Interviewer: The target is LptA, a lipopolysaccharide export protein from Pseudomonadota. Its site mixes exposed hydrocarbon with charged and polar groups on strands and loops, so a binder has to cover greasy patches while accommodating neighbours that are comfortable in water.

The target sequence is MKNLRIYSVFLLIVSGSPLHSIDKPDNQQPLQIDANSIQHNDARAVTKFIGNVVLIRGDLTLKGDSLILNQTEDGLSFGRVMGSPAVFQTRRTVEDGWVKGEALELDYDERNSTFLLKGNARLVRLEKGKIKEEVSGDELSYNSDSEVYKAITEPGETRTRMTVIPKPSDE

The starting design, a 68-residue minibinder, is NDFDFDDPEDILRYIRYIYRAMRANGDSLQEFKEFILDKAKSMKDPEQRNLFLETFVDFYEEVEEENQ

Predicted complex (target, then binder):
């Protein structure tokens, strides 16, 4: 009777380490979304989350002012987050590596594992809490499976800028 | 004109007015989104802000459908 409760709590506390080493796809983790209001349309398979939106799925975190969440026929999710700015972070395959992105709009396509960052876009790569690389421009895309990013710049007002943080030499 | 930000129809009139004015001035959709989202951030009343954001999201979906 009392032993069952102890084991349940113990397993939750201790099991964090094995989860991190094996779970690669965020789309297989529980989806948790907080918002001020929710509007669901069953006929269109669309849910709108409005106000102080936070989405967590495994190592993926999305934040913004609004989220439109769609599901395809296959049950795969497509999300659009808007904010000033909207932000995301997700884990890289390198040890203690993260990617953080921000823009006016983030389109996440679960089928293709891509983030499309639209408007005042900025993406940083981190290792052990230190920024290793930073890219900014009008529009960026990031694929979380291949860890490849692309800059999309229309002719005109905004240039793409990439900054690589060099390691200090001796002295 | 005065806009009542407790009234969804007035909010829509405001957002549509800003959209038309900015597009006529040659501003981008990204500049329009930034303007509206910055306006929402400046609103002190959370119920007004939420209604404003909700109306904006619905309007922006329609704009995107028309431009495809």
């Amino acid at each position: 009777m009392k032993n069952l409760r102890i084991y349940s709590v113990f397993l939750l506390i201790v099991s964090g380490s094995p989860l991190h080493s094996i779970d690669k796809p965020d789309n297989q983790q529980p989806l948790q979304i907080d918002a001020n209001s929710i509007q669901h349309n069953d006929a269109r398979a669309v849910t709108k989350f409005i106000g102080n939106v936070v989405l967590i799925r495994g190592d993926l975190t999305l934040k913004g002012d609004s989220l439109i969440l769609n599901q395809t026929e296959d049950g795969l999710s497509f999300g659009r987050v808007m904010g000033s700015p909207a932000v995301f972070q997700t884990r890289r395959t390198v040890e203690d590596g993260w990617v953080k992105g921000e823009a006016l709009e983030l389109d996440y396509d679960e089928r293709n594992s891509t983030f499309l960052l639209k408007g005042n876009a900025r993406l940083v790569r981190l290792e052990k809490g230190k920024i290793k690389e930073e890219v900014s421009g009008d529009e960026l895309s990031y694929n979380s499976d291949s860890e490849v990013y692309k800059a999309i710049t229309e002719p005109g007002e905004t240039r793409t800028r990439m900054t690589v943080i060099p390691k200090p030499s001796d002295e | 004109n005065d806009f009542d930000f407790d009234d969804p129809e007035d909010i829509l009139r405001y957002i549509r007015y800003i959209y038309r004015a900015m597009r006529a001035n040659g501003d981008s959709l990204q500049e329009f989104k930034e303007f509206i989202l910055d306006k929402a951030k400046s609103m002190k009343d959370p119920e007004q802000r939420n209604l404003f954001l909700e109306t904006f999201v619905d309007f922006y979906e329609e704009v995107e459908e028309e431009n495809q």

How do they meet?

Designer: Through the binder's second and third helices. Helix 2 lies against the target's G83, S84, L104, E105 and N120, while helix 3 crosses its S37, Q39, K48, I50, I68 and M82. Every structure and outcome here is computed, with nothing measured. Each trial mutates the binder and is compared with the parent sequence, meaning the best design so far.

Interviewer: The first trial combines E34→W, N50→S and F56→L. Should it be considered a gain-of-binding variant?

Designer: No, it is predicted to lose a great deal of binding. In the parent, E34 rests on the target's L104 and hydrogen-bonds to N120, N50 bonds to the target's S37, and F56 covers its M82. The variant has no reliable placement, so its contacts are unknown. Added bulk on helix 2 or shorter side chains on helix 3 could each spoil the fit.

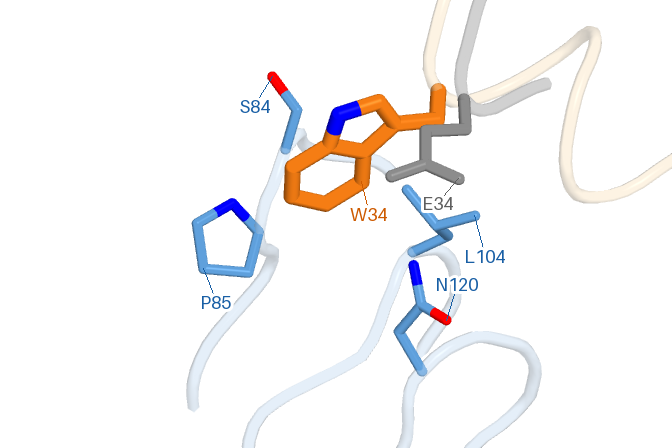
E34→W near the target's S84, L104 and N120, with the old side chain gray, the new one orange and target residues blue. Only one of the repeated predictions is pictured each time, with dashes for its possible hydrogen bonds; the text counts only contacts that most of the models share.

Interviewer: With Q30→E and E61→Q, is binding tightened or loosened?

Designer: Loosened, by the look of the prediction. Q61 still lies against the target's I68, but the salt bridge to its K48 becomes a hydrogen bond. Position 30 only grazes the target before and after, though it now carries a negative charge. Either change in charge might be responsible.

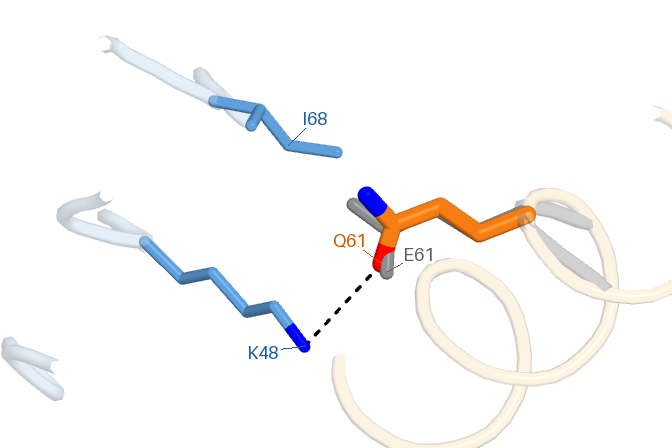
E61→Q beside the target's K48 and I68.

Interviewer: Is binding enhanced by the variant with K33→Y and Y60→R?

Designer: No, it is modelled as diminished. Position 33 gives up a salt bridge to the target's E105 and leans on M82 instead. Position 60, previously in faint contact, takes over the bridge to E105 and meets M82, but also comes up against the target's R80. Repulsion between the two arginines may outweigh the new pairing.

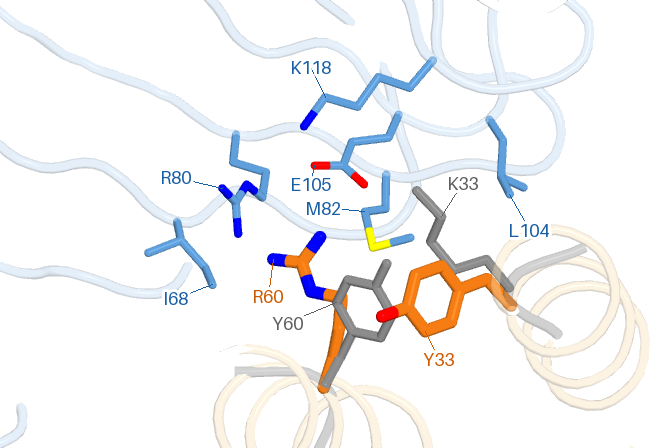
Y60→R and K33→Y among the target's R80, M82, L104 and E105.

Interviewer: Say whether K41→S, E54→P and E61→L together raise binding.

Designer: They don't; predicted binding falls sharply, and the model finds no convincing complex. In the parent, K41 bonds to the backbone of the target's S84, E54 to its Q39, and E61 pairs with its K48. Proline is a natural suspect, since it lacks the backbone hydrogen a helix needs, but the three mutations can't be separated here.

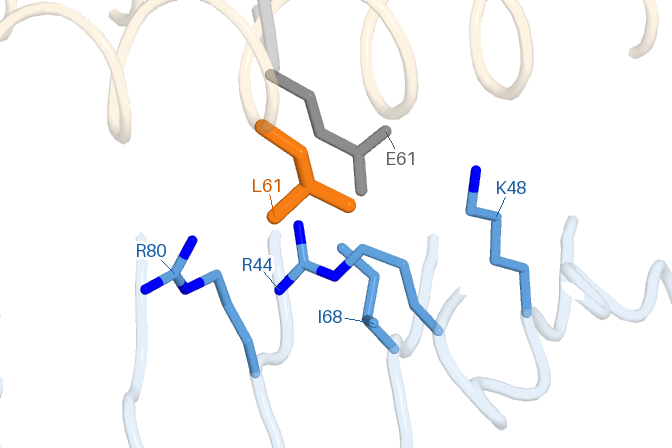
E61→L near the target's K48, I68 and R80.

Interviewer: What's the verdict on N50→S with V57→N?

Designer: Very unfavourable, with much weaker predicted binding and no trustworthy pose. V57 normally sits on the target's I50 and I68. Asparagine would put an amide against that hydrocarbon, which offers no hydrogen bonds to replace those with water. Serine may also fall short of the target's S37 and I50, both of which N50 reaches.

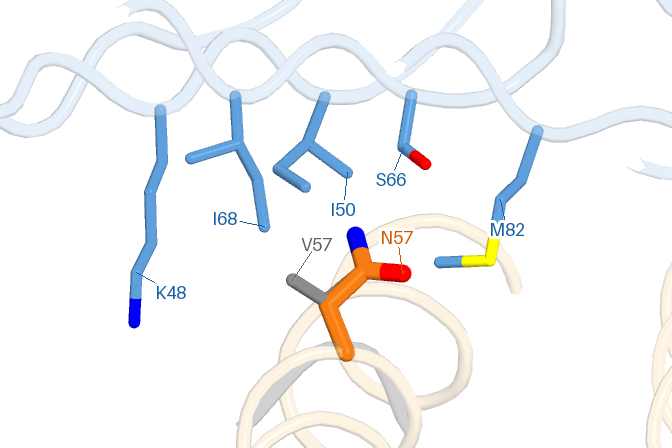
V57→N laid onto the parent's pose, near the target's I50, I68 and M82.

Interviewer: Does combining L37→A, E54→L and E61→D make a gain-of-binding variant?

Designer: No, the computed loss is large, and the binder's position becomes uncertain. Alanine removes most of the side chain that covers the target's G83. Leucine cannot keep the hydrogen bond to the target's Q39, and aspartate has less reach toward its K48 and I68. Any of these could contribute.

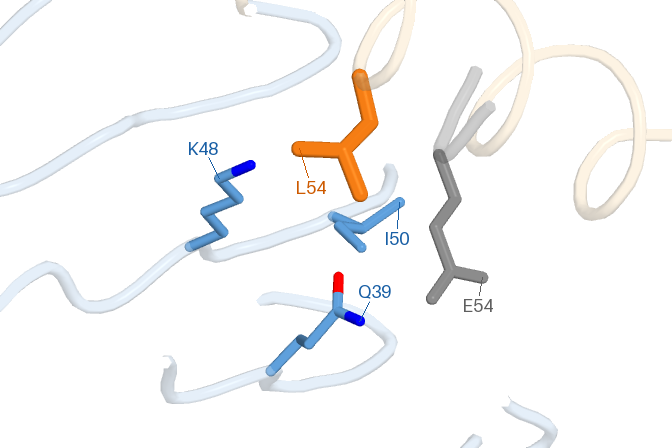
E54→L beside the target's Q39, K48 and I50.

Interviewer: With Q30→K and N50→G, does binding tighten or loosen?

Designer: It is expected to loosen, and no dependable pose emerges. Glycine removes the side chain that meets the target's S37 and I50, and it tends to destabilize helices. Q30 only brushes the target's K118, but a lysine there could bring like charges together. Both explanations are inferences.

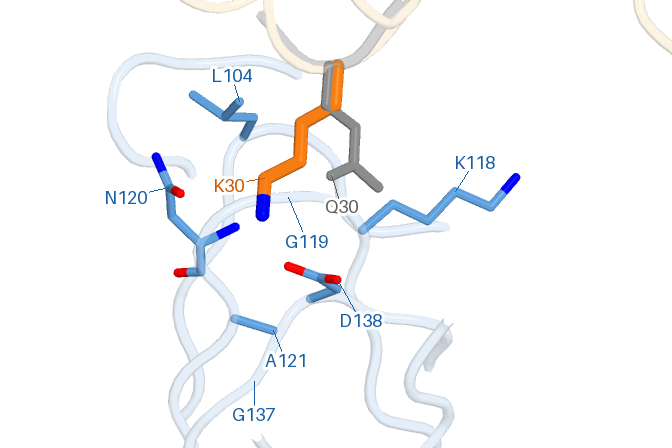
Q30→K laid onto the parent's pose, near the target's L104, K118 and G119.

Interviewer: Do V57→A and Y60→F enhance binding?

Designer: No, it is greatly diminished in the prediction, with no settled placement. Y60 only skims the target's R80, M82 and E105, and phenylalanine keeps its ring. Alanine, however, would leave the target's I50 and I68 less covered. This second failure involving position 57 suggests that the valine matters, although neither trial isolates it.

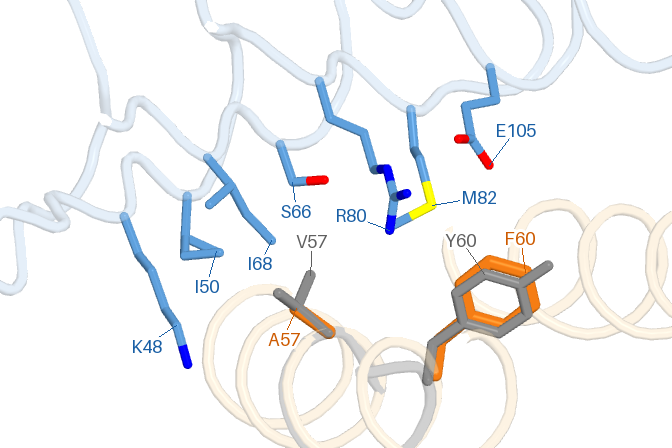
V57→A and Y60→F laid onto the parent's pose, near the target's I50, I68, R80 and M82.

Interviewer: Say whether K33→N with F56→D raises binding.

Designer: It doesn't; it lowers modelled binding drastically and leaves the pose unresolved. Asparagine cannot form K33's salt bridge with the target's E105. Aspartate replaces an aromatic ring on the target's M82 with a charge, which is generally costly to bury and might also disturb the packing between the binder's helices.

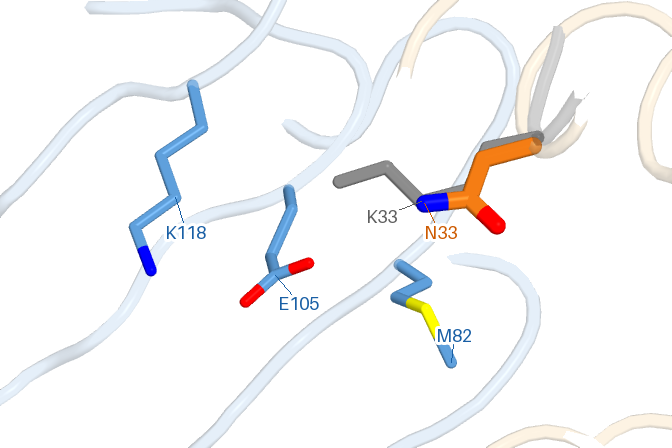
K33→N laid onto the parent's pose, near the target's M82, E105 and K118.

Interviewer: And the verdict on R49→Y, N50→W and L53→R?

Designer: Strongly unfavourable for predicted binding, again without a credible complex. The binder's R49 hardly reaches the target, but N50 and L53 both lie on the target's I50, with L53 also against its D65. Arginine might seem a good partner for that aspartate, yet it and tryptophan may crowd the isoleucine while sacrificing leucine's nonpolar fit.

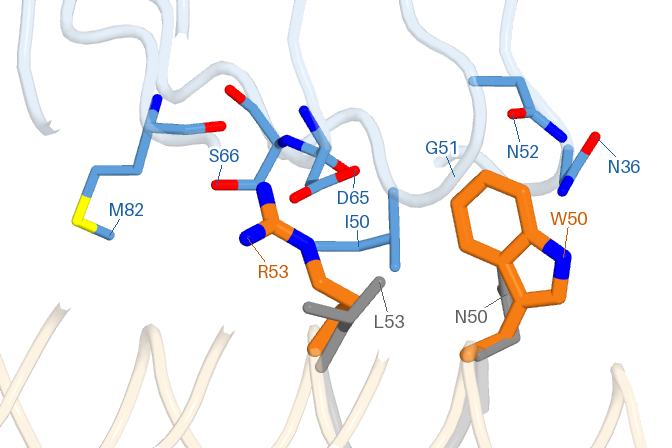
N50→W and L53→R laid onto the parent's pose, near the target's N36, I50 and D65.

Interviewer: Should V57→I with D58→N be considered a gain of binding?

Designer: No, the model has it losing binding. The larger I57 keeps the target's I68 but trades contact with I50 for the polar S66. N58 reduces a salt bridge with the target's K48 to a hydrogen bond. Both are conservative mutations, so the loss may reflect a demand for exact size at 57, charge at 58, or both.

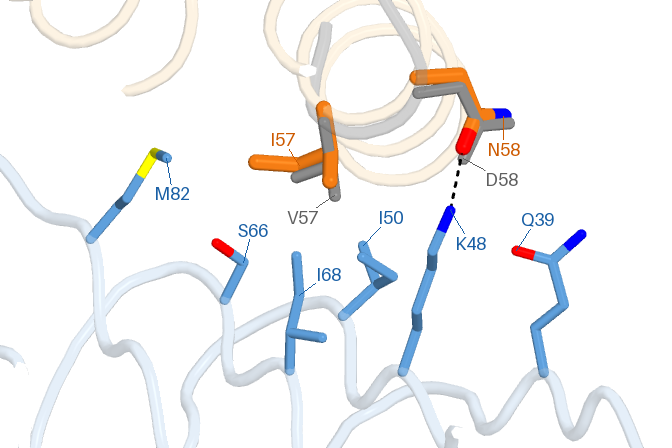
V57→I and D58→N near the target's K48, I50, S66 and I68.

Interviewer: With K33→L and E61→L, is binding tightened or loosened?

Designer: Tightened, according to the prediction, and this becomes the parent sequence. Two salt bridges disappear, to the target's E105 and K48. L33 now nestles against the target's L104, and L61 stays on its I68. Exposed salt bridges often earn little because water competes for the charges, so covering hydrocarbon plausibly pays better here. It also shows that E61→L, part of an earlier heavy loss, can suit a different combination.

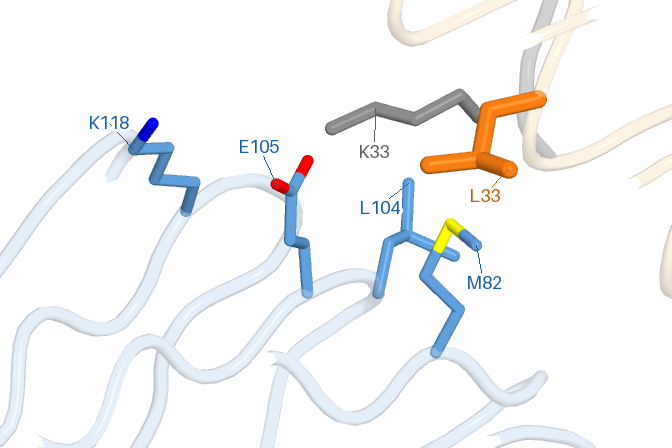
K33→L among the target's M82, L104, E105 and K118.

Interviewer: Is binding enhanced by adding E34→K, E54→Y and E64→S?

Designer: No, computed binding is diminished. Y54 spreads across the target's S37, Q39, K48 and I50, and bonds to S37 and the backbone of I38 and Q39. But K34 loses the bond to the target's N120, and S64 turns a salt bridge with its R80 into a hydrogen bond. Elsewhere, the binder's K41, N50 and L53 lose contacts with S84, S37 and D65 respectively. The tyrosine may gain its local fit by shifting the rest of the interface.

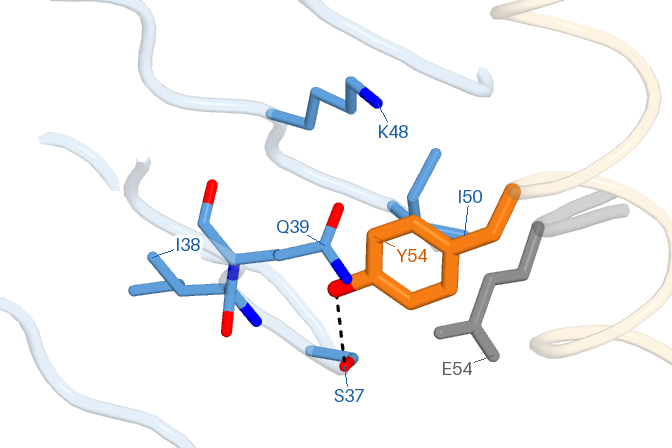
E54→Y beside the target's S37, I38, Q39, K48 and I50.

Interviewer: Say whether Q30→L, F35→Y and T55→V raise binding.

Designer: They do in the prediction, and all three carry forward. Position 30 moves from the target's G119 onto K118, where leucine can lie along the lysine's hydrocarbon stem. Positions 35 and 55 make no lasting target contact before or after, though they could influence the binder's fold. The gain comes despite E54 no longer packing against the target's Q39, and belongs to the trio as a whole.

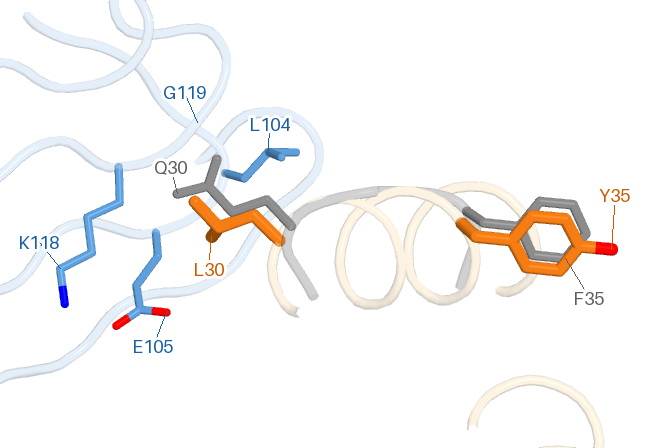
Q30→L and F35→Y, with the target's L104, E105, K118 and G119.

Interviewer: What's the verdict on E34→K with S42→T?

Designer: Favourable: predicted binding improves, and both join the parent sequence. K34 keeps contact with the target's L104 but drops the hydrogen bond to N120, while position 42 has no sustained target contact either way. The contacts don't explain the gain. They do suggest that the N120 bond is dispensable, and that E34→K need not be the culprit in its earlier trial.

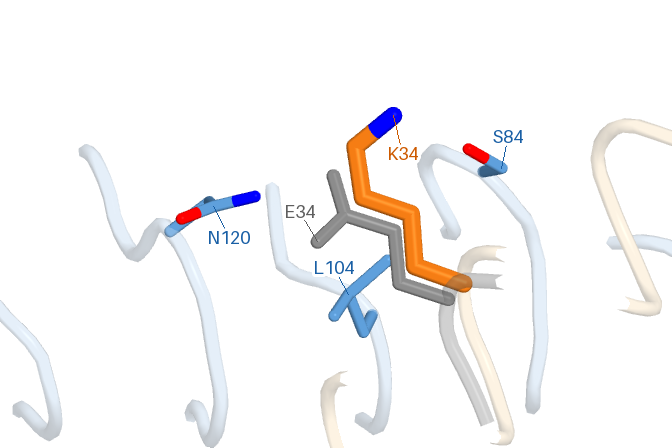
E34→K near the target's S84, L104 and N120.

Interviewer: Do D10→E, A21→K and N50→I give a gain-of-binding variant?

Designer: No, predicted binding is about the same, so the parent stays. Positions 10 and 21, on helix 1, have no regular contact with the target. Position 50 exchanges hydrogen bonds to the target's N36 and S37 for packing on N36, while keeping its hold on the target's I50. The binder's L53 loses contact with the target's D65. Nonpolar contact may roughly compensate for the lost bonds.

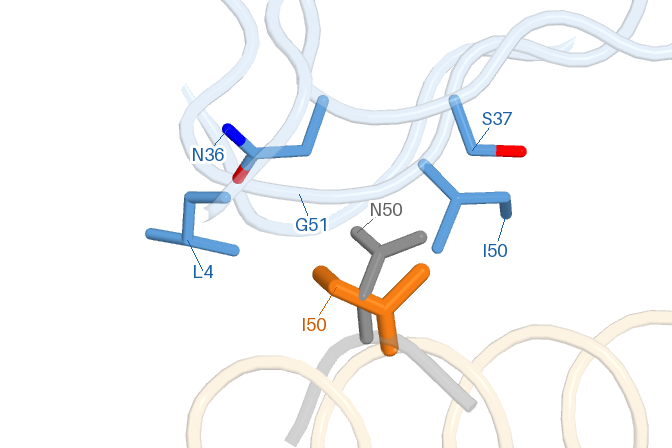
N50→I near the target's N36, S37 and I50.

Interviewer: Which design comes out best overall?

Designer: The one carrying Q30→L, K33→L, E34→K, F35→Y, S42→T, T55→V and E61→L. It is predicted to bind far better than the start, with a confidently modelled interface.

Its sequence is NDFDFDDPEDILRYIRYIYRAMRANGDSLLEFLKYILDKAKTMKDPEQRNLFLEVFVDFYLEVEEENQ

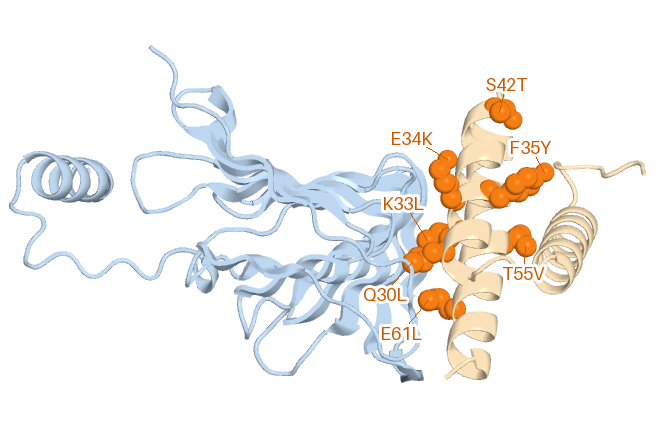
The final complex, with the target pale blue, the binder pale orange and side chains that differ from the start as orange spheres.

Interviewer: What does this target want from a binder?

Designer: The predictions favour a broad nonpolar face with polar contacts around it. On helix 2, that means leucines at 30, 33 and 37, covering the target's K118, L104, M82 and G83. On helix 3, L53, V57, Y60 and L61 cover the target's I50, I68 and M82, with valine the preferred size at 57.

Around that face, the best design keeps D38 and K41 bonded to the target's S84, E54 to its S37 and Q39, and the acids D58 and E64 paired with its K48 and R80. Position 50 seems to accept asparagine or isoleucine.

The predictions discourage proline or glycine in helix 3, small or charged replacements in the nonpolar patch, tryptophan at 34 or 50, and arginine beside the target's R80. Since every mutation comes with others, these are preferences inferred from combinations.